Side-chain swaps in a minibinder against a Paenibacillus phage tail protein

A surface that mixes exposed backbone, hydrophobic side chains and charges of both signs poses a chemical problem: a binder has to cover the greasy parts without leaving the polar groups short of partners. This site on a phage tail protein from Paenibacillus presented such a mixture across its strands and loops.

Target sequence: MIGAFGEVNFLVTNEKIRTYDDFVRTCSPRWADHEVIGKKPVSQFIGPGLDEISFSMSFRLSLGIDPRYEIDRLVNMQRSGKPFVLTIGKKAIGTYKWVLVGFEEKHVAVSNKGLILSADVSVRLKEYAR

The starting design, a 93-residue minibinder that faced the site with two helices: QKLKKYKKELKDLQQDRKDAKEFKKDYKKYYKKYKKHADKKGGKKLAKQNKSNYNSMDKIEKNITKYIKKVKKKIYKAKGDKKYKKKKKKKKQ

Structure prediction before any mutation:
């Protein structure tokens, strides 16, 4: 499957999405505990939490998806702190945009001359509600 | 085992090509939409972005098409090797 995160183009495999190992969505409502002297704390519902997702992006030079170019753009997007739309196949993911909060290169294949032929990158995205 | 692997690779590439075509359709649609409003500051920028995205995805689709052709050749070779190994027919007397 092809996806886009902002203007970054990437590949995902259906197997990785289906297994939940690479596409993890966490949604935790926010609660606060108020300390009470000599008693158990009182929990208060503050509101819905922000979603966080993790998955792998694949870049393959042979398919016209240049790993060097796309990863350099991911670096700039992370440094900017700006939110972007995430689309995988025909479907925009979530209601809102996503901020790149971390990524890690997993597998990189290079040519004899140091050209990056393919790369896998694990990304962590955090929901940006407005 | 090679033939099964190549057939799966072909299926995945065909899905990727389909996705690329869908991205191109959307980028073209929004380019036309925002081009109509290019006299507005936001419209000109959005039209440029969608045109650039269309061009990038068009290149990706073309590269996928080339790679599909390569995988199809590998499939035909694998089938041919199977045929050659089984070229002996049982002859009836």
């Amino acid at each position: 499957m092809i996806g886009a995160f902002g203007e970054v183009n990437f590949l995902v495999t259906n197997e990785k999405i289906r297994t939940y190992d690479d596409f993890v969505r966490t949604c935790s409502p926010r609660w606060a505990d108020h300390e009470v002297i000599g008693k158990k704390p009182v929990s208060q519902f503050i509101g819905p939490g922000l979603d966080e997702i993790s998955f792998s992006m694949s870049f393959r030079l042979s398919l016209g998806i240049d790993p060097r170019y796309e990863i350099d753009r991911l670096v700039n997007m992370q440094r900017s702190g700006k939110p972007f739309v995430l689309t995988i196949g025909k479907k925009a993911i979530g209601t809102y945009k996503w901020v790149l909060v971390g990524f890690e290169e997993k597998h990189v294949a290079v040519s004899n001359k140091g050209l990056i032929l393919s790369a896998d990158v694990s990304v962590r995205l955090k929901e940006y509600a407005r | 085992q090679k033939l099964k692997k190549y057939k799966k690779e072909l299926k995945d590439l065909q899905q990727d090509r389909k996705d690329a075509k869908e991205f191109k359709k959307d980028y073209k649609k929004y380019y036309k939409k925002y081009k109509k409003h290019a006299d507005k500051k936001g419209g000109k920028k959005l039209a440029k972005q969608n045109k650039s995205n269309y061009n990038s995805m068009d290149k990706i689709e073309k590269n996928i098409t080339k790679y599909i052709k390569k995988v199809k050749k590998k499939i035909y070779k694998a089938k041919g090797d199977k045929k050659y190994k089984k070229k002996k027919k049982k002859k009836k007397q």

All structures were generated by a model, and the effects on binding were predicted from them rather than measured. Each variant was made from, and compared with, the best design up to that point, called the parent sequence.

The first variant swapped D to E at position 19 and A to S at position 20, in helix 1. D19 had rested against target I2 and hydrogen-bonded to its backbone, while A20 only grazed it. Relative to the parent sequence, predicted binding was about the same. E19 kept the hydrogen bond and reached target M1 and G89, and binder K8 formed a salt bridge with target E15, with no evident benefit. Neither swap was kept.

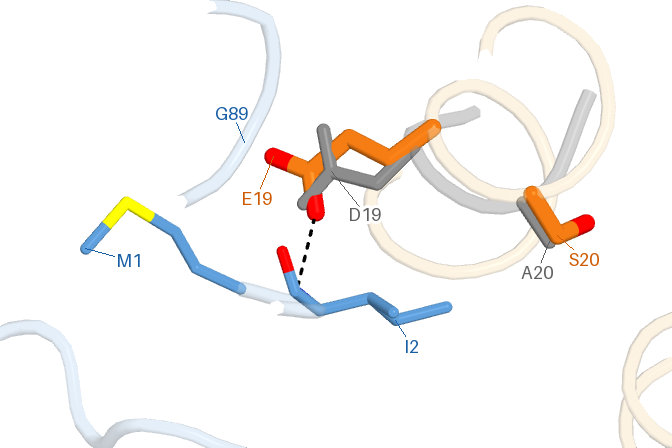
D to E at position 19 and A to S at position 20, with old side chains gray, new ones orange, and target M1, I2 and G89 blue. In every panel, a dashed line is a polar contact in that particular model; some don't hold up in repeat predictions, and the text doesn't count them.

In helix 2, N to Q at position 53 was paired with N to A at position 63. N53 had brushed target E7, and N63 had lain against target L63 and G64. In silico, affinity improved, and this variant became the parent sequence. Q53 packed against target E7, A63 stayed on target L63, and binder I60 gained contact with target G64. Longer reach at 53 or a closer fit at 63 may have been responsible.

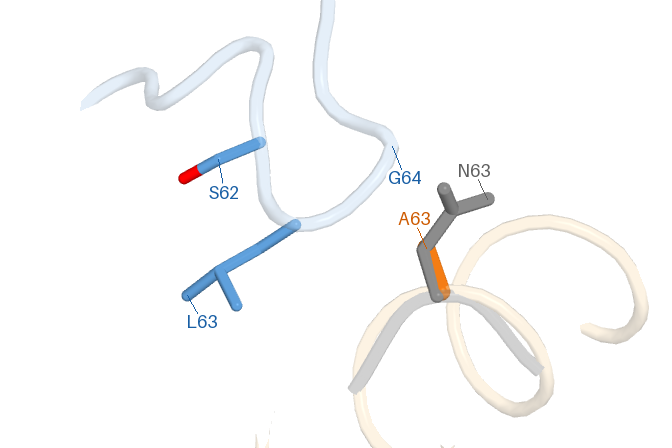
N to A at position 63, beside target S62, L63 and G64.

The next variant combined E to A at position 22, Q to L at position 53 and Y to D at position 67. The old residues had touched target K90, E7, and S62 with L63, respectively. The prediction was that binding deteriorated sharply. The new residues still met target K90, E7 and L63, but binder L13 and I64 both lost target L63. Poorer cover of that leucine was a plausible cause, though no single swap could be blamed.

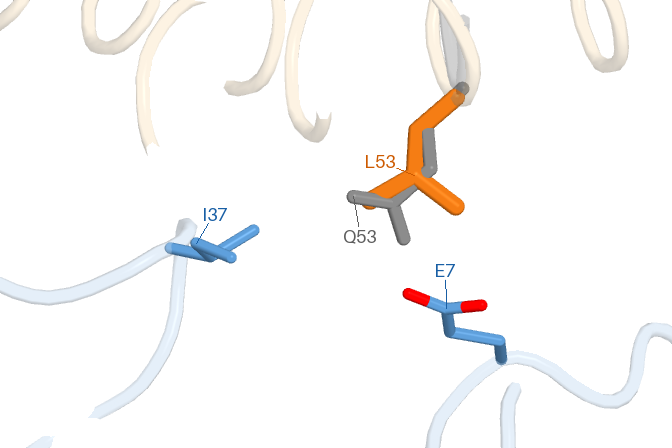
Q to L at position 53 near target E7 and I37, with the old binder laid onto the new pose.

M to L at position 57 came with Y to F at position 67. M57 had contacted target I2, and Y67 target S62 and L63. This variant was expected to bind worse than the parent sequence. L57 lost target I2 and only skimmed N9, while F67 kept L63 but not S62. Branched leucine may have lacked methionine's reach, and a new hydrogen bond from binder Q53 to the backbone of target E7 did not compensate.

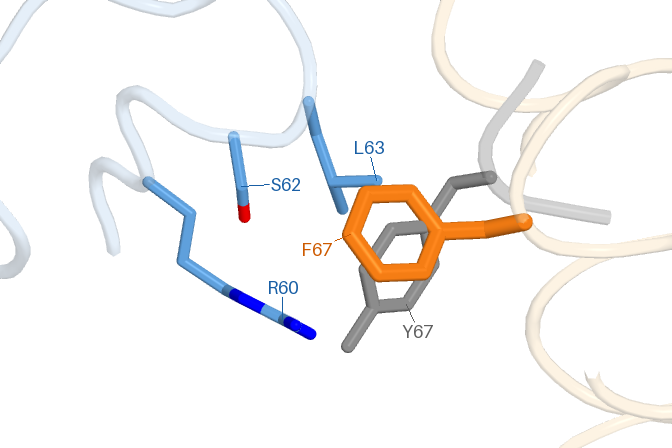
Y to F at position 67, with target R60, S62 and L63.

Another variant swapped D to N at position 16 and A to P at position 63. D16 had hydrogen-bonded to the backbone of target M1 and touched I2, and A63 had sat on target L63. Computed affinity declined. N16 kept its contacts, but the binder shifted, and its P63, I64 and Y67 came away from target L63. Proline probably disturbed helix 2, at a cost that new hydrogen bonds to target E7, N9 and R73 did not repay.

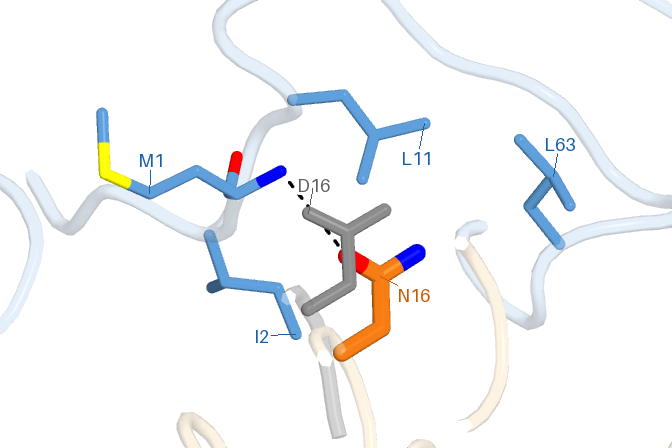
D to N at position 16, with target M1, I2, L11 and L63.

D to Q at position 19 and A to I at position 20 were joined by I to T at position 60. D19 and, faintly, A20 had met target I2, while I60 had nestled against target N9, G64 and I65. Predicted binding deteriorated greatly, and the binder could not be placed reliably. Lost hydrophobic surface at 60 or crowding at 20 were possible causes.

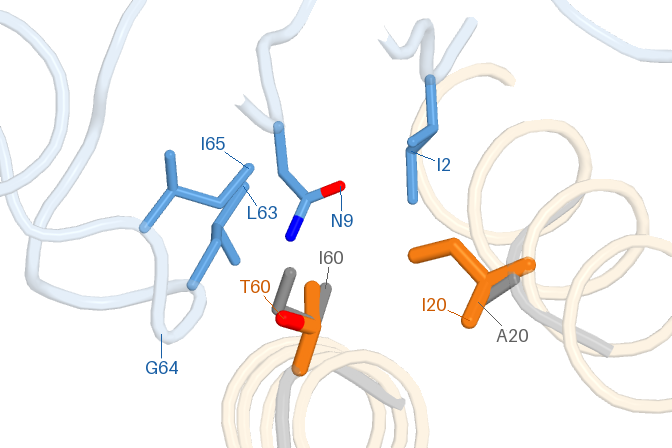
I to T at position 60 and A to I at position 20, laid onto the parent's pose near target I2, N9, G64 and I65.

The next swaps were K to L at position 2, E to D at position 22 and K to I at position 74. Only E22 had a steady partner, target K90. Relative to the parent sequence, modelled binding was much the same. D22 still touched that lysine, and the new hydrophobic residues stayed off the target. The bridge from binder K8 to target E15 reappeared, again without benefit.

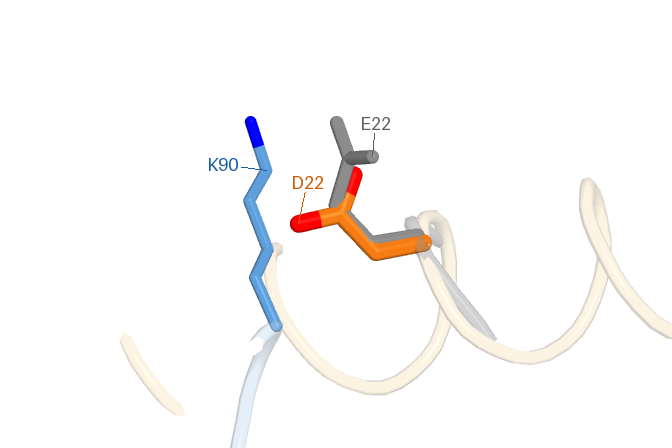
E to D at position 22, beside target K90.

In helix 2, one variant swapped Q to F at position 49, S to R at position 52 and S to A at position 56. Q49 had grazed target E7, S56 had grazed target N9, and S52 had no regular partner. In silico, affinity rose, and all three swaps entered the parent sequence. F49 lay against target G6 and E7, and R52 formed a salt bridge with E7. A56 remained marginal, but target N9 gained a hydrogen bond from binder Q53 and packing from M57. The gain plausibly came from a ring covering the exposed glycine, a complementary charge beside it, or the closer fit around N9.

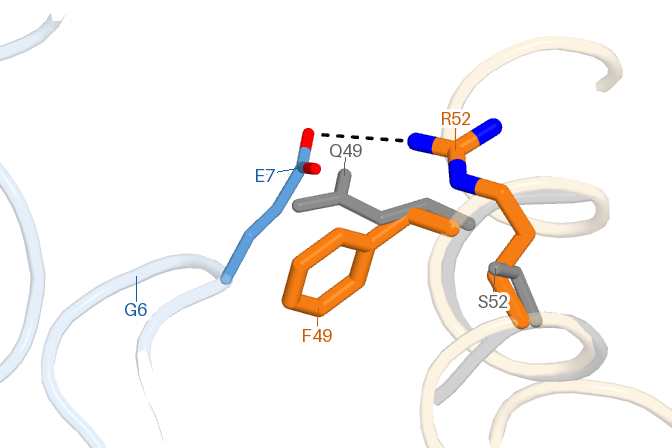
Q to F at position 49 and S to R at position 52, with target G6 and E7.

On this new parent, E to D at position 22 accompanied K to S at position 79. E22 now only brushed target K90, and K79 lay outside the interface. Binding was predicted to hold steady. D22 made a salt bridge with target K90, but an exposed ion pair competes with water, which may explain why it added little.

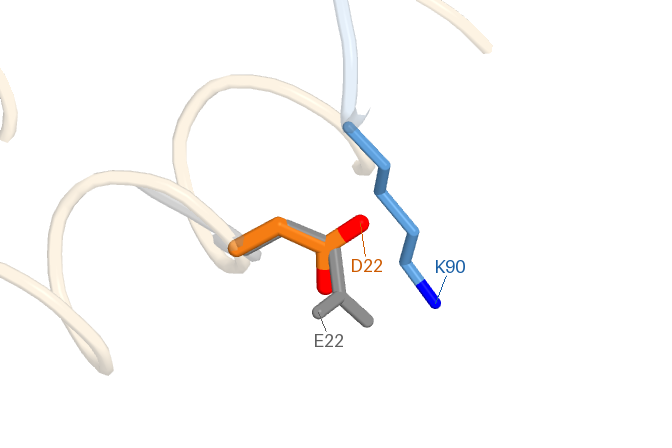
E to D at position 22, facing target K90.

I to Y at position 60 was then tried with A to F at position 63. I60 had fitted against target N9, G64 and I65, and A63 against target L63. The variant was expected to bind far worse than the parent sequence, and no dependable pose emerged. Two aromatic rings were probably too bulky where helix 2 ran close to the target loop.

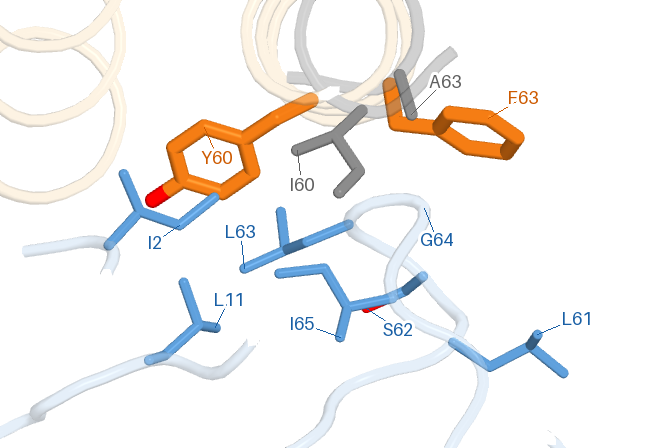
I to Y at position 60 and A to F at position 63, with target I2, L11 and L61 through I65.

D to N at position 39 and K to P at position 41, in the binder's loop, came with A to L at position 78. None of the old residues had engaged the target. Computed affinity was on par with the parent sequence. The replacements made no lasting contact either, which likely explained the indifference.

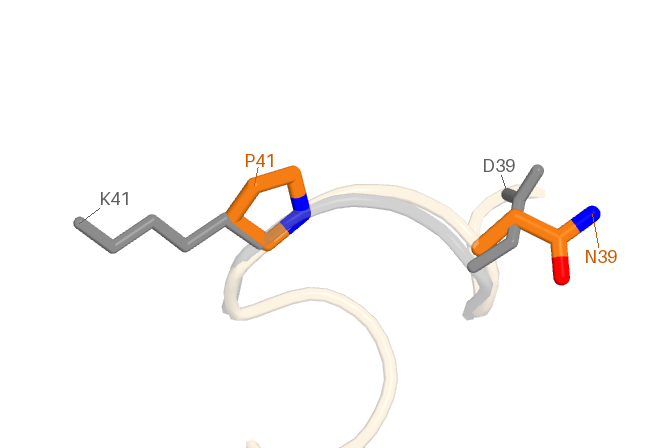
D to N at position 39 and K to P at position 41, with no target residue near enough to draw.

Two helix 2 lysines without steady target contacts were swapped next, K to L at position 73 and K to I at position 74. Predicted binding held steady. Neither new side chain engaged the target, so the added hydrophobic surface presumably had nothing to cover.

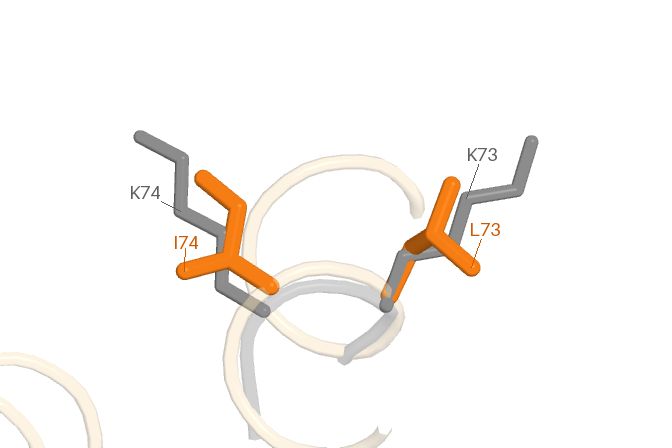
K to L at position 73 and K to I at position 74, with no target residue in range.

A further variant combined A to L at position 20, E to R at position 22 and A to L at position 63. A20 and E22 had lightly touched target I2 and K90, respectively, and A63 had rested on target L63. Relative to the parent sequence, modelled binding was far worse, with no trustworthy placement. The leucines may have overfilled tight spaces, and the arginine may have repelled target K90.

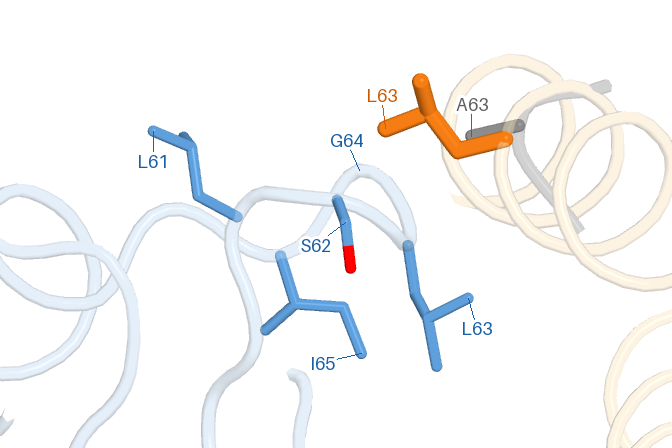
A to L at position 63, laid onto the parent's pose beside target L61 through I65.

K to A at position 11 was paired with E to D at position 22. K11 had no stable partner, and E22 had skimmed target K90. In silico, affinity roughly matched that of the parent sequence. A11 stayed clear of the target, and D22 leaned on target K90, apparently a contact of little weight.

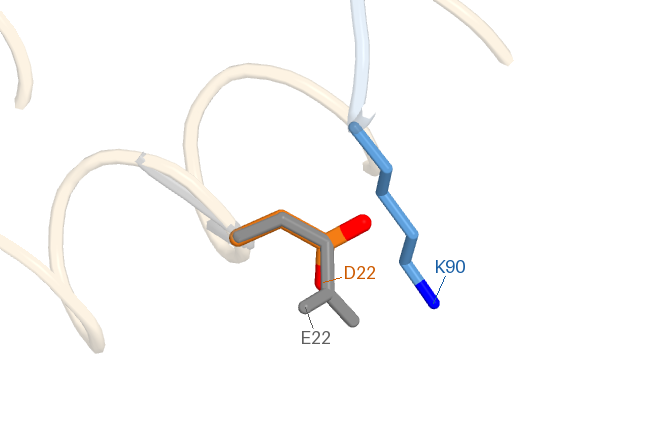
E to D at position 22, next to target K90.

D to Y at position 19 came with Y to Q at position 67. D19 had hydrogen-bonded to the backbone of target I2, and Y67 had covered target L63. The prediction was that binding stayed level. Y19 gave up the hydrogen bond but spread over target M1, I2, G89 and K90, and Q67 still touched L63. Broader packing may have offset the lost bond, and a ring at 67 seemed dispensable.

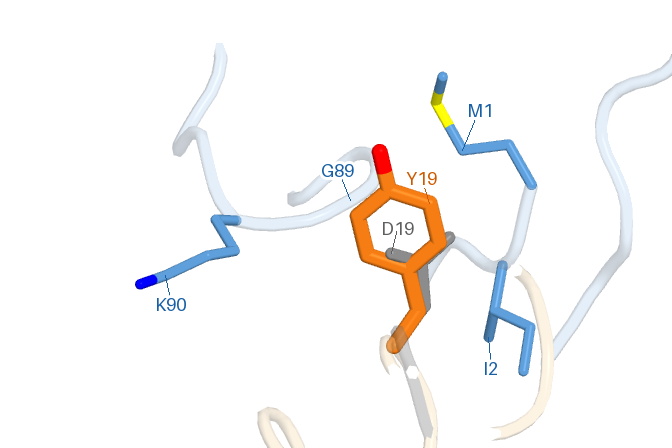
D to Y at position 19, with target M1, I2, G89 and K90.

The next variant swapped E to D at position 22, Y to E at position 67 and I to M at position 68. E22 had grazed target K90, Y67 had lain on target L63, and I68 had no steady contact. It was expected to bind about as well as the parent sequence. D22 bridged to target K90, E67 kept L63, and M68 stayed out of the interface. This tolerance suggested that negative charge at 67 alone did not explain the earlier loss involving aspartate there.

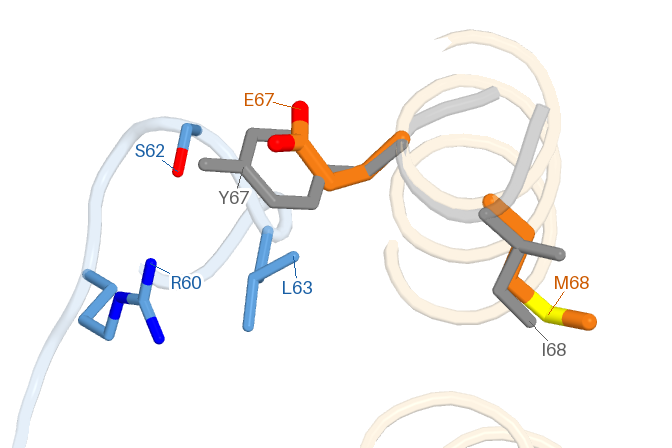
Y to E at position 67 and I to M at position 68, with target R60, S62 and L63.

D to L at position 16, D to F at position 19 and I to Y at position 60 were made together. The aspartates had hydrogen-bonded to the backbone of target M1 and I2, and I60 had contacted target N9, G64 and I65. Computed affinity fell steeply, and the pose was left uncertain. The side chains of L16 and F19 could not make those bonds, but since tyrosine had been tolerated at 19, suspicion fell more on 16 and 60.

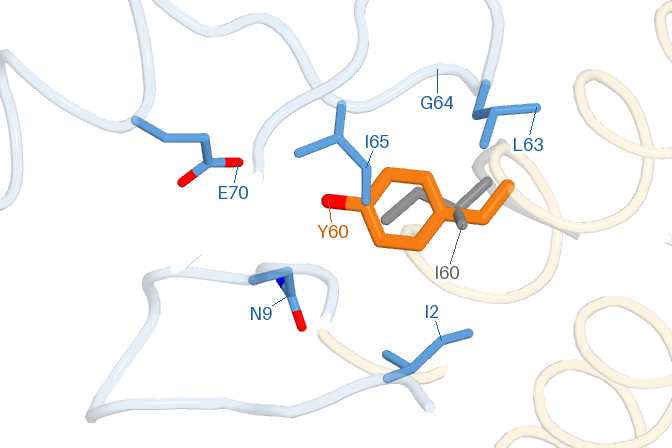
I to Y at position 60, with target I2, N9, L63, G64, I65 and E70.

In helix 1, L to F at position 13 was combined with D to T at position 16 and F to L at position 23. L13 had touched target L63, D16 target M1 and I2, and F23 target I2, G3, A4 and T87. Predicted binding deteriorated badly. F13 kept its partner, but T16 and L23 held only target I2, and binder D19 lost its grip on that residue. Shrunken strand coverage and lost backbone hydrogen bonds probably outweighed a new salt bridge from binder D26 to target K90.

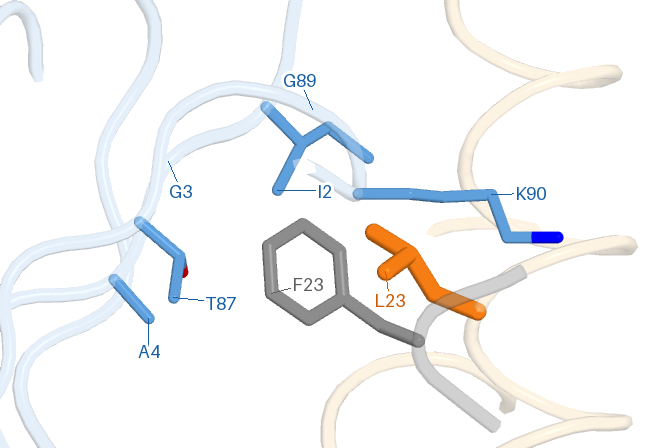
F to L at position 23, with target I2, G3, A4, T87, G89 and K90.

F to V at position 23 was paired with A to H at position 63. F23 had spanned target I2, G3, A4 and T87, and A63 had met target L63. Relative to the parent sequence, modelled binding was worse. V23 merely brushed target G89 and K90. H63 touched target S62, L63 and G64, but binder D16, Q53 and I60 lost their packing against target I2, E7 and N9, respectively. Valine was probably too small to cover the strands, and histidine may have propped helix 2 away.

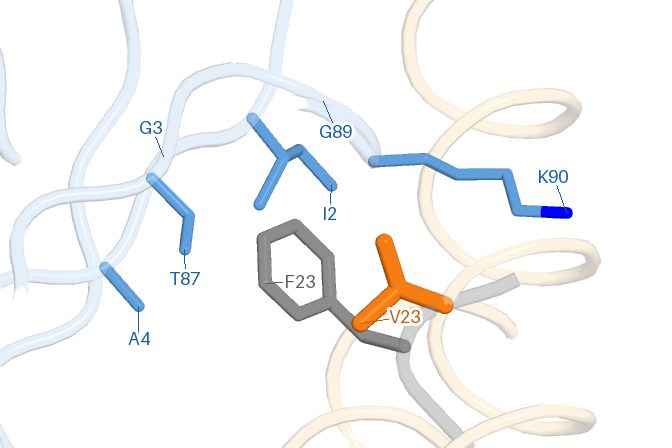
F to V at position 23, with target I2, G3, A4, T87, G89 and K90.

The best design overall carried N to Q at position 53 and N to A at position 63, followed by Q to F at position 49, S to R at position 52 and S to A at position 56. It was predicted to bind better than the start, with a confidently modelled interface.

Final sequence: QKLKKYKKELKDLQQDRKDAKEFKKDYKKYYKKYKKHADKKGGKKLAKFNKRQYNAMDKIEKAITKYIKKVKKKIYKAKGDKKYKKKKKKKKQ

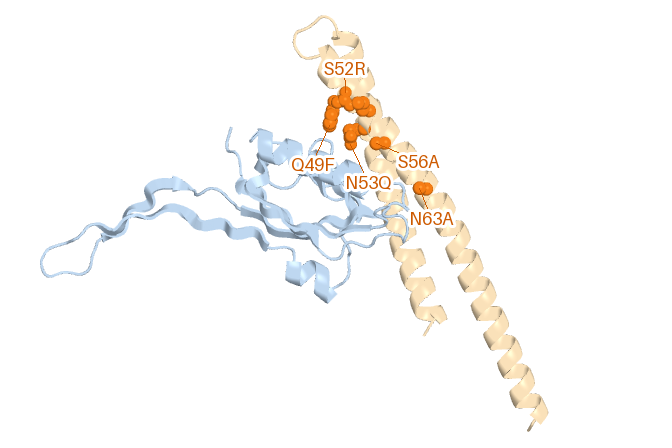
The whole final complex, with the target pale blue, the binder pale orange, and side chains that differ from the start as orange spheres.

The predictions favored a binder with an aromatic ring at 23 over target I2, G3, A4 and T87, a hydrogen-bonding aspartate at 16 for the backbone of target M1, methionine at 57 reaching target I2, and isoleucine at 60 against target N9, G64 and I65. Binder L13, a small A63, I64 and residue 67 surrounded target L63. Both improvements added contact with target E7, through glutamine at 53 and then phenylalanine at 49 with arginine at 52. Because swaps came in groups, these individual preferences remained inferences.

The predictions disfavored variants with smaller side chains at 23, threonine or tyrosine at 60, bulk at 20 or 63, or proline at 63. Position 19 accepted glutamate or tyrosine, and 67 accepted glutamine or glutamate. Extra salt bridges to target K90 or E15, and hydrophobic residues away from the interface, brought no clear predicted gain of their own.